The site on this target, a DUF3240 domain-containing protein, posed a problem of mixed chemistry. Leucines and alanines lay among charged side chains, across strands, loops and a short helix, so a binder had to cover nonpolar surface while finding partners for the polar groups it buried.

The target sequence was: MIIITKIKFNVTLGLENSNWDLFCIEKELELDFIPDIEDIIEDNGLHFKIESRKFNILERYVTIYLKDYTLINDTVKKDVLKRMEDSGWYYRDPAAYKLLEL

The starting binder, a nanobody, was: EVQLVESGGGLVQAGGSLRLSCAASGFTDSIYNAYWYRQAPGKEREWVAAISASGSTVYADSVKGRFTISRDNSKNTVYLQMNSLKPEDTAVYYCNVAKRIRYGEWAYYWGQGTQVTVSS

Modelled complex:
Amino acid sequence: MIIITKIKFNVTLGLENSNWDLFCIEKELELDFIPDIEDIIEDNGLHFKIESRKFNILERYVTIYLKDYTLINDTVKKDVLKRMEDSGWYYRDPAAYKLLEL
Amino acid sequence: EVQLVESGGGLVQAGGSLRLSCAASGFTDSIYNAYWYRQAPGKEREWVAAISASGSTVYADSVKGRFTISRDNSKNTVYLQMNSLKPEDTAVYYCNVAKRIRYGEWAYYWGQGTQVTVSS
């Protein structure tokens, strides 16, 4: 029997040039396994490590919180954001990307 | 419990000014990114302005030069100064704030809204 699990990945992006500005970006998909704490998720050439997991028993999905990802300069920021957008990541707040373009 | 209360709305003639406030209570930490949105009857909610935790600001084209978003972290309050108001600015204005709950987890809060009506 194959069990398909709804998974929501959540990662906080940090801007190096704005020390405290952090932005939440999310991706939803279905997997036939549930990644564990400290596992590494590779997506479109990016690597994220799992910090914690939250199981929503009533609505039957798992939120996986990834360790913070630091955008160390504008070049890295543009590359990372493009890779994430191309791979189906989205901002929880639709206006957040406008702050990232500063 | 976290609560957001918008205030400062009202009826004003075109060309007038209003200052909206969004007071956040129940937070142990400062609010993070904050946003103002507005919704006119029968229309979709639209973004108006944003301010980052460090104070960087960005505005929708329709309000640039007329509206100013600001924050007072000591009061956990976000403001929207609205000048040169036009009838098309008539809407319910909502604040939206982000809070980090714990490492890796975020929560977003909405106020109940405050009505702004601009008469010709």

Residues are numbered sequentially along each chain, not by an antibody scheme. Every structure and every effect on binding described here was computed, and none was measured. Swaps were always in the binder, and each variant was built from and compared with the best design so far, called the incumbent.

Introduced together, Gly104Ser and Glu105Ile gave a predicted affinity that was compromised. In the starting CDR3 loop, Gly104 had only grazed the target's Asn10, Tyr65 and Leu66, while Glu105 formed a salt bridge with target Lys54 and lay against Tyr65. The variant could not be placed reliably. Isoleucine cannot pair with a lysine's charge, which suggested a cause, but the two swaps could not be judged separately.

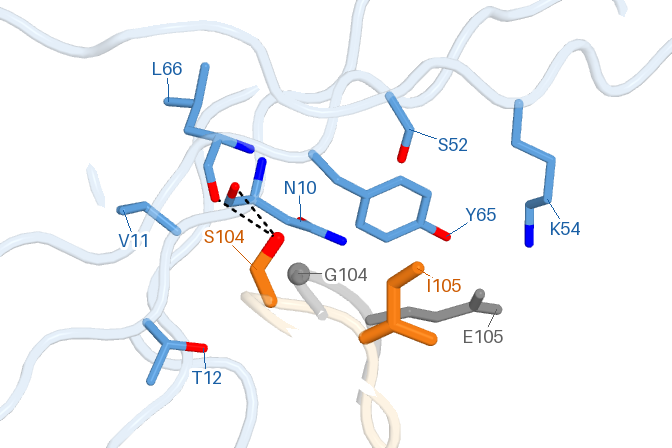
Gly104Ser and Glu105Ile near target Asn10, Lys54, Tyr65 and Leu66, with old side chains in gray, new ones in orange and target residues in blue. In every panel, a dashed line is a polar contact in that particular model; some don't hold up in repeat predictions, and the text doesn't count them.

My read on Tyr103Arg was a probable loss in predicted affinity. The CDR3 tyrosine had rested against the target's Glu51, Lys67 and Asp68. Arginine might seem a good match for those acids, but no dependable binding geometry emerged. Its charge may have been awkward beside the target's lysine.

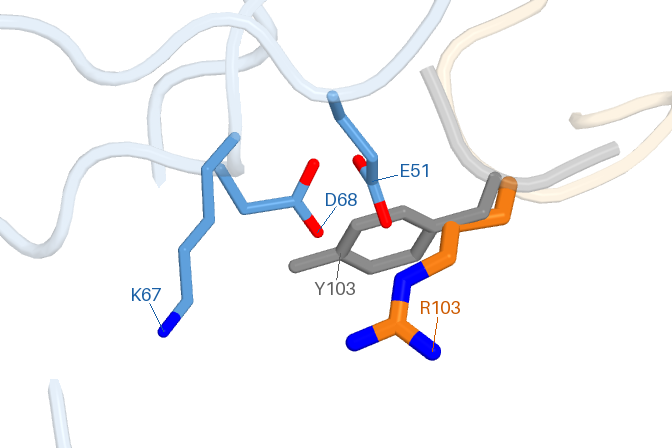
Tyr103Arg with target Glu51, Lys67 and Asp68.

The Ala50Leu variant was modelled as neither a stronger nor a weaker binder, and the starting design stayed. Alanine in CDR2 had touched Leu99 on the target's helix, and leucine did the same. There was apparently room for the larger side chain, but it found no new partner.

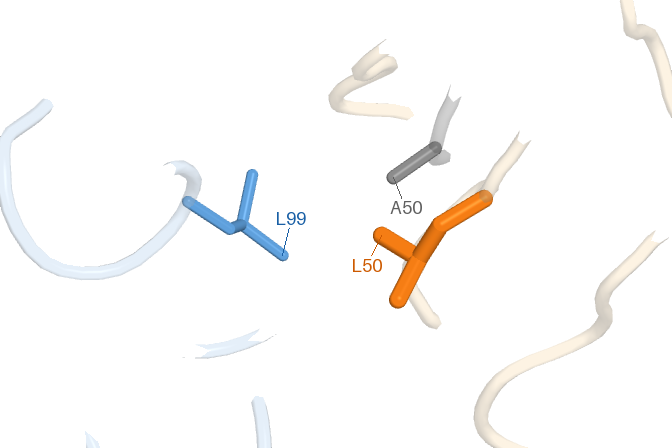
Ala50Leu beside target Leu99.

Next to the incumbent, the Glu105Phe variant was predicted to bind worse. An aromatic ring could in principle stack on the target's Tyr65, but it could not replace the salt bridge to target Lys54, and the modelled complex became uncertain. This single swap supported the idea that the glutamate's charge mattered, and that its loss could account for the earlier result with isoleucine.

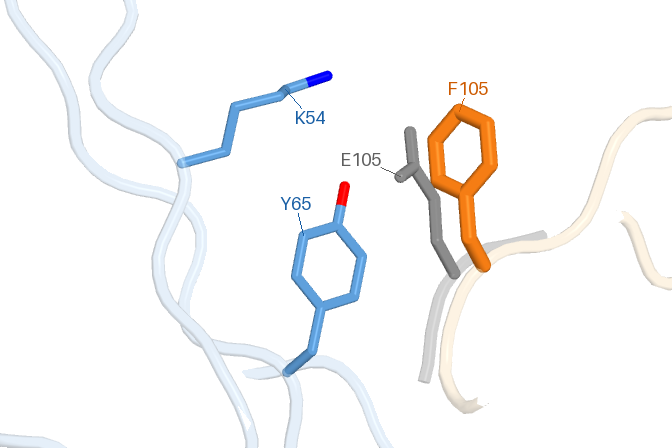
Glu105Phe with target Lys54 and Tyr65.

The pairing of Val58Asp and Gly104Ile was expected to weaken the complex greatly. Val58 in CDR2 had packed against the target's Lys98 and Leu99, and Gly104 had sat close to the target's strands. No trustworthy arrangement was found afterward. A carboxylate beside a leucine and a branched side chain in glycine's small space were both plausible liabilities.

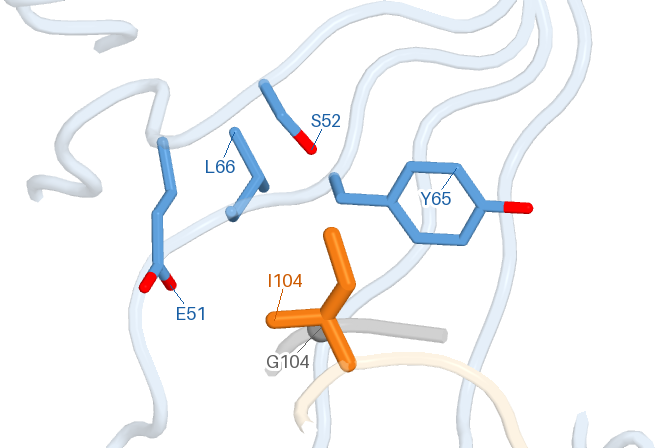
Gly104Ile with target Glu51, Ser52, Tyr65 and Leu66.

Introduced alone, Ser54Ile severely compromised the computed affinity. This CDR2 serine had hydrogen-bonded to the target's Asp21 through both its backbone and its hydroxyl, and without it the binder had no well-defined placement. Isoleucine probably left the carboxylate short of a donor while crowding the loop that surrounded it.

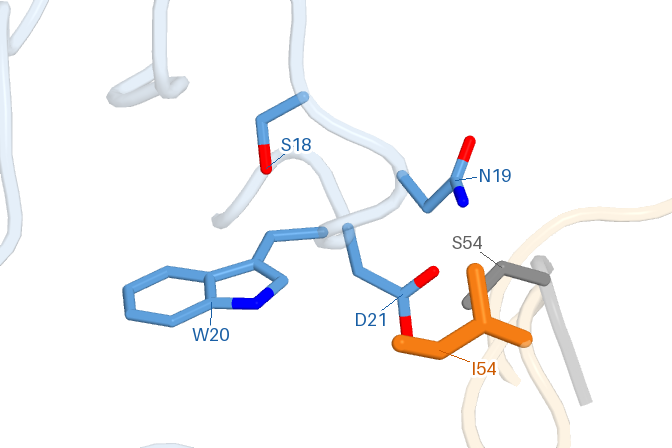
Ser54Ile beside the target stretch from Ser18 to Asp21.

I read Tyr35Arg with Ser56Ala as a likely loss in modelled affinity. Tyr35 in CDR1 had covered the target's Asp93, Ala95 and Leu99, whereas Ser56 in CDR2 had only brushed target Asp21, Leu99 and Leu102. The variant's position on the target was unresolved. The tyrosine had more contact to lose, though this pair alone could not assign blame.

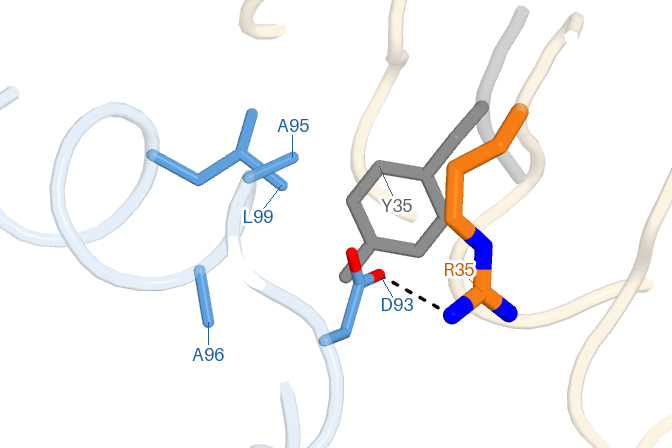
Tyr35Arg with target Asp93, Ala95, Ala96 and Leu99.

The variant carrying only Tyr35Arg was predicted to be a weaker binder than the incumbent. Again no reliable complex formed, so this swap was sufficient to do harm. Although target Asp93 offered an opposite charge, the neighboring Ala95 and Leu99 were nonpolar, and a flat ring presumably covered them better than a flexible, charged chain.

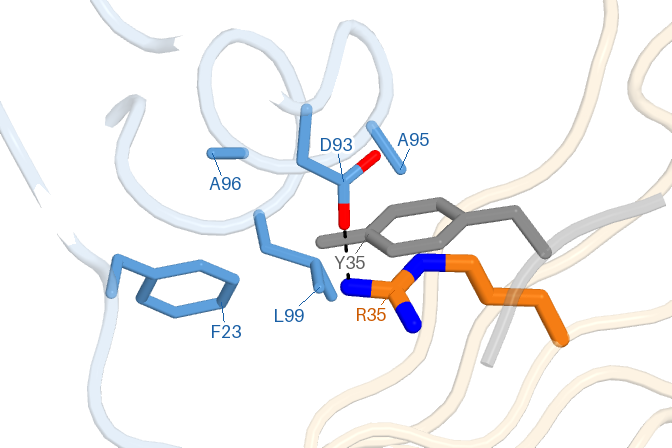
Tyr35Arg with target Phe23, Asp93, Ala95, Ala96 and Leu99.

Beside the incumbent, the Ala50Phe variant was computed to bind about equally well, and it was not kept. The ring reached beyond target Leu99 to Phe23 and Ala95, and elsewhere binder Asp61 gained a salt bridge with target Lys98. However, binder Tyr35 lost touch with target Ala95, binder Ser52 left target Leu99, and binder Ser54 gave up its backbone bond to target Asp21. The gains and losses seemed to cancel.

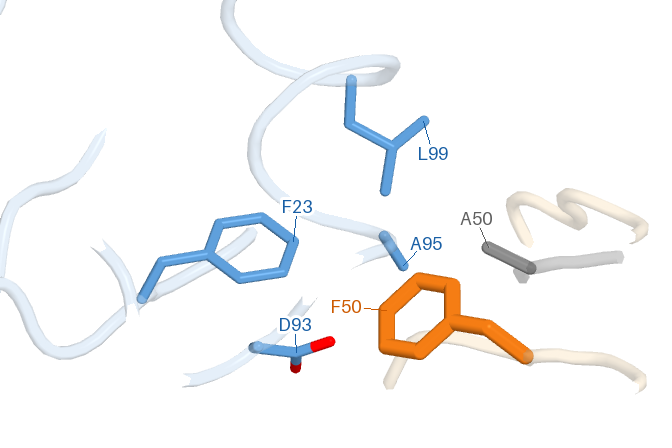
Ala50Phe among target Phe23, Asp93, Ala95 and Leu99.

Val58Phe was expected to weaken the complex. Valine had fitted against the target's Lys98 and Leu99, but with phenylalanine the docking became doubtful. Since both side chains are nonpolar, size or shape was the likelier problem. Bulk that had been tolerated at binder position 50 was not tolerated here, against the same target leucine.

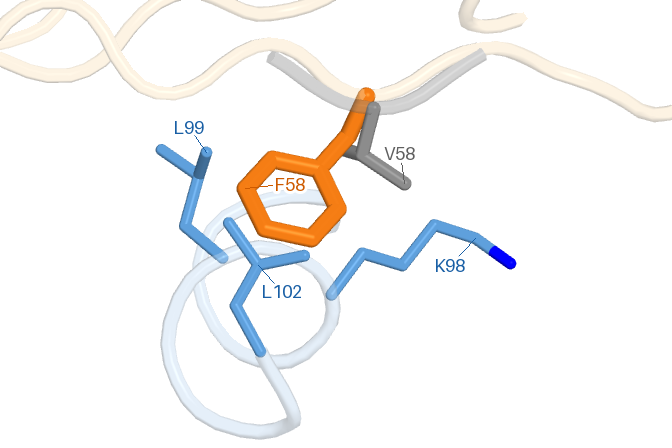
Val58Phe, with the variant laid onto the earlier design's pose, near target Lys98, Leu99 and Leu102.

Introduced together, Tyr103Gly and Gly104Ser gave an improved predicted affinity, and this variant became the incumbent. Position 103 gave up the tyrosine's packing and now only skimmed the target's Thr12 and Glu51. Ser104, in contrast, settled against target Asn10, Val11 and Tyr65, and hydrogen-bonded to the backbones of Thr12 and Leu66 and to the Thr12 side chain. A small hydroxyl is well suited to reaching exposed strand backbone. The serine looked like the source of the gain, although the glycine might have helped the loop bend.

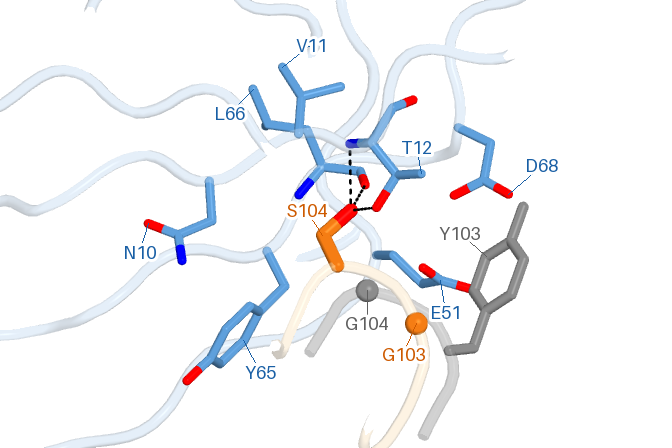
Tyr103Gly and Gly104Ser with target Asn10, Val11, Thr12, Glu51, Tyr65, Leu66 and Asp68.

For Val58Leu with Trp106Val, my reading was a probable drop in predicted affinity. Trp106 in CDR3 had hydrogen-bonded to the target's Thr12 and packed on Thr12, Leu22 and Cys24, of which valine retained only Cys24. Leu58 kept the contacts with target Lys98 and Leu99 and added Trp20. The whole binder shifted, and its Ser52 lost hold of target Asp21 and Leu99. Removing the indole was a plausible cause, but either swap could have driven the movement.

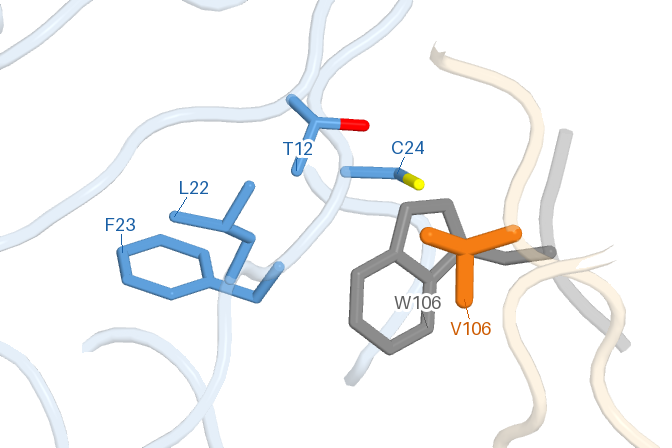
Trp106Val with target Thr12, Leu22, Phe23 and Cys24.

The Asn33Asp variant, built from the incumbent, was modelled as a much weaker binder. Asn33 in CDR1 had hydrogen-bonded to the backbone of target Leu22 and packed against target Leu99, and the variant had no credible docked position. Aspartate has nearly the same shape, but it lacks the amide's donor group and carries a charge. If the partner was a backbone carbonyl, the swap would have turned an attraction into a repulsion.

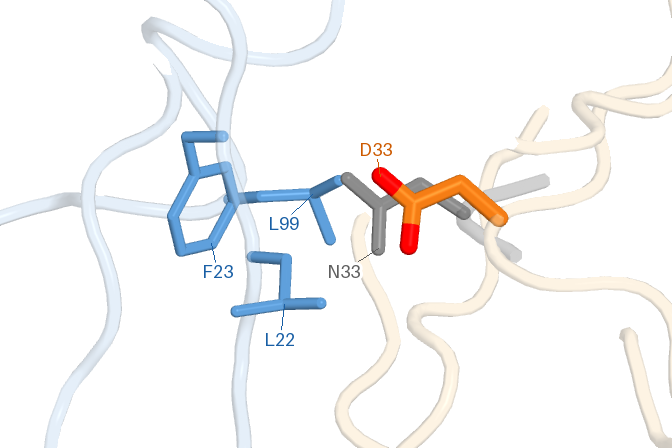
Asn33Asp with target Leu22, Phe23 and Leu99.

Compared with the incumbent, the variant with Ser52Asn and Ser56Leu was predicted to bind less well. Binder Ser52 had hydrogen-bonded to the target's Asp21 and touched Leu99, whereas asparagine merely grazed target Trp20. Leu56 made no lasting contact, and the unchanged Ser54 lost its side-chain bond to target Asp21. Together, the larger residues appeared to disrupt the cluster of small hydroxyls around that carboxylate.

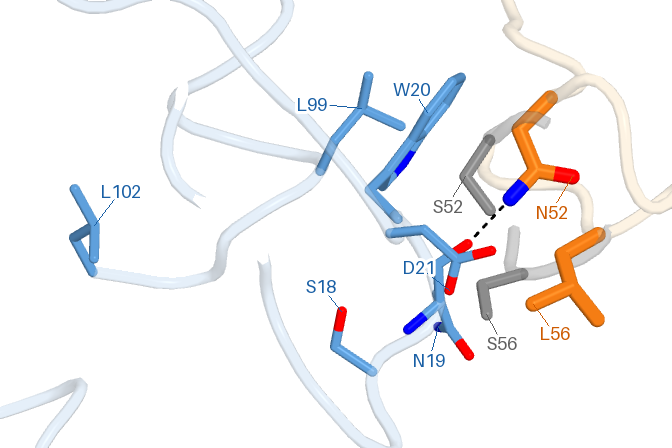
Ser52Asn and Ser56Leu with target Ser18 to Asp21, Leu99 and Leu102.

Tyr108Arg was expected to weaken the complex substantially. The CDR3 tyrosine had lain against the target's Arg92, and the new arginine formed a salt bridge with target Asp93 instead. Meanwhile, binder Arg100 lost its packing on target Leu22, and Ser104 lost its packing on target Asn10 and Val11. The new ion pair apparently came at the price of unsettling the rest of the loop.

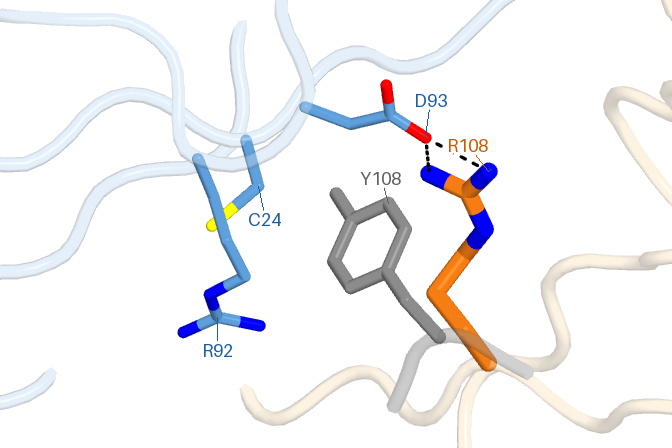
Tyr108Arg with target Cys24, Arg92 and Asp93.

Introduced as a pair, Asn33Val and Trp106Leu left the computed affinity badly compromised. Asn33 had bonded to the backbone of target Leu22, and Trp106 to target Thr12. Both replacements were nonpolar, neither side chain could supply a hydrogen bond, and the prediction yielded no settled complex. How the damage divided between them was unknown.

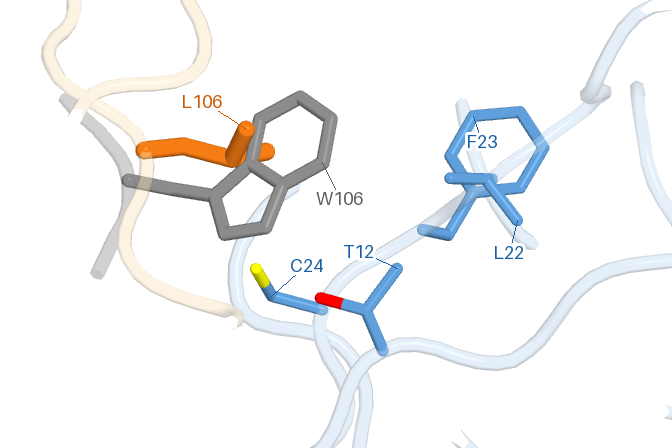
Trp106Leu with target Thr12, Leu22, Phe23 and Cys24.

My read on Ile31Asn was a large gain in predicted affinity, and it became the new incumbent. Neither isoleucine nor asparagine at this CDR1 position made a persistent contact with the target. Elsewhere, binder Gly103 gained a backbone hydrogen bond to target Thr12, Trp106 reached target Phe23, and Tyr32 withdrew from target Leu22. The swap may have altered how the loops sat, but these modest changes did not explain the size of the effect.

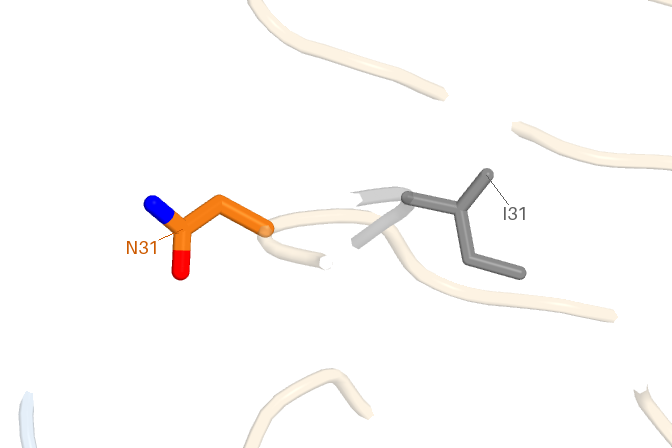
Ile31Asn, with the old binder laid onto the new pose and no target residue close enough to be drawn.

The variant combining Ser104Gly and Trp106Tyr was computed to be by far the weaker binder. Glycine removed the hydroxyl that had reached the target's Thr12 and Leu66. Tyrosine remained aromatic, but differed in outline and donor position from the indole that had bonded to target Thr12 and covered Leu22, Phe23 and Cys24. No convincing placement survived, and either swap or both could have been responsible.

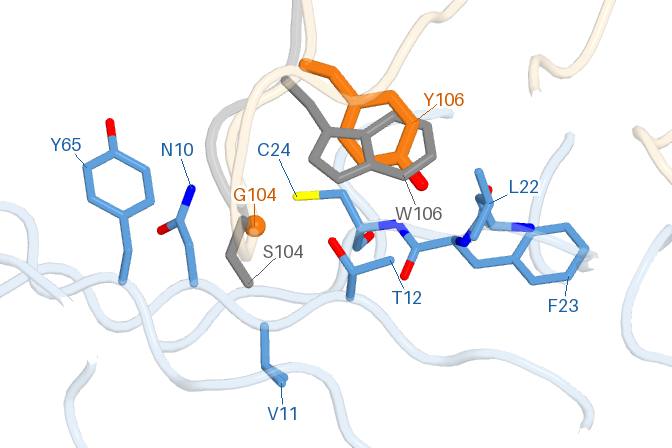
Ser104Gly and Trp106Tyr with target Asn10, Val11, Thr12, Leu22, Phe23, Cys24 and Tyr65.

Next to the incumbent, the Gly103Tyr variant was predicted to bind about as well, so glycine stayed. The restored ring packed on the target's Glu51 and Ser52, in place of glycine's backbone bond to target Thr12. Binder Ser104 gained a backbone bond to target Asn10, while Arg100 lost contact with target Leu22. Glycine was thus dispensable in this background, which pointed to Ser104 as the main source of the earlier paired gain.

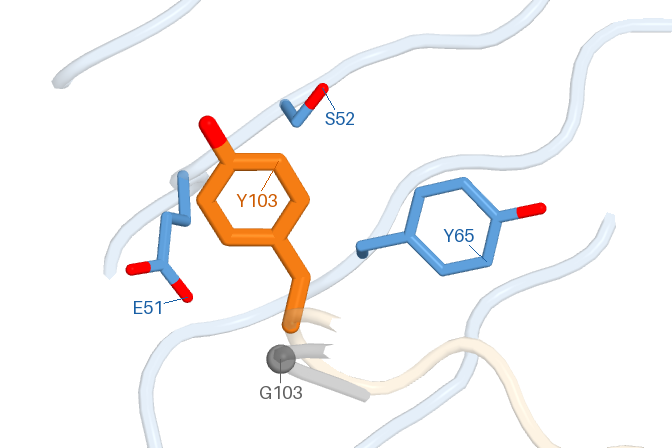
Gly103Tyr with target Glu51, Ser52 and Tyr65.

The best design overall carried Ile31Asn, Tyr103Gly and Gly104Ser. It was predicted to bind far better than the start, with a confidently modelled interface.

Its sequence was: EVQLVESGGGLVQAGGSLRLSCAASGFTDSNYNAYWYRQAPGKEREWVAAISASGSTVYADSVKGRFTISRDNSKNTVYLQMNSLKPEDTAVYYCNVAKRIRGSEWAYYWGQGTQVTVSS

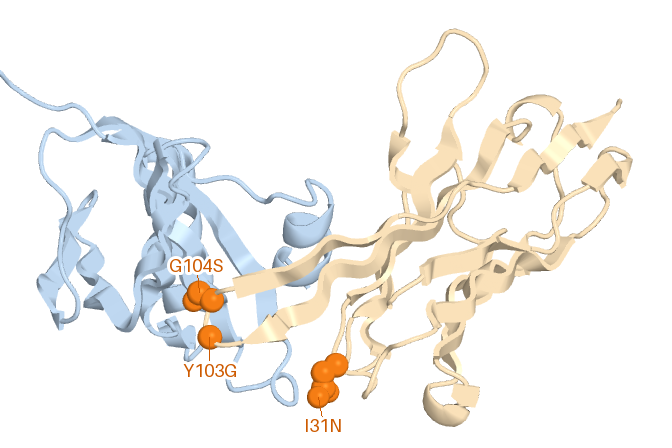
The whole final complex, with the target in pale blue, the binder in pale orange and the side chains that differ from the start as orange spheres.

The predictions favored a binder that met this target's polar groups with closely fitting partners. In CDR3, that meant serine at 104 against the backbones of target Thr12 and Leu66, glutamate at 105 opposite target Lys54, and tyrosine at 108 against target Arg92. Tryptophan at 106 linked target Thr12 to the patch of Leu22, Phe23 and Cys24, and every variant lacking it fared worse, though each also carried another swap. Binder Arg100 paired with target Asp68 but was never varied.

In the other loops, the models preferred a neutral amide at 33 for the backbone of target Leu22 and small hydroxyls at 52 and 54 around target Asp21, with firmer evidence for 54. The target's helix, around Ala95, Lys98 and Leu99, was best covered by tyrosine at 35 and a compact valine at 58, alongside framework Trp47. Asparagine was strongly favored over isoleucine at 31 despite making no steady contact. Position 50 accepted larger nonpolar residues without benefit, and 103 accepted glycine or tyrosine.

The predictions argued against arginine at 35, 103 or 108, even with a target acid nearby, against aspartate at 33 and a large ring at 58, and against nonpolar replacements for the polar anchors at 54 and 105.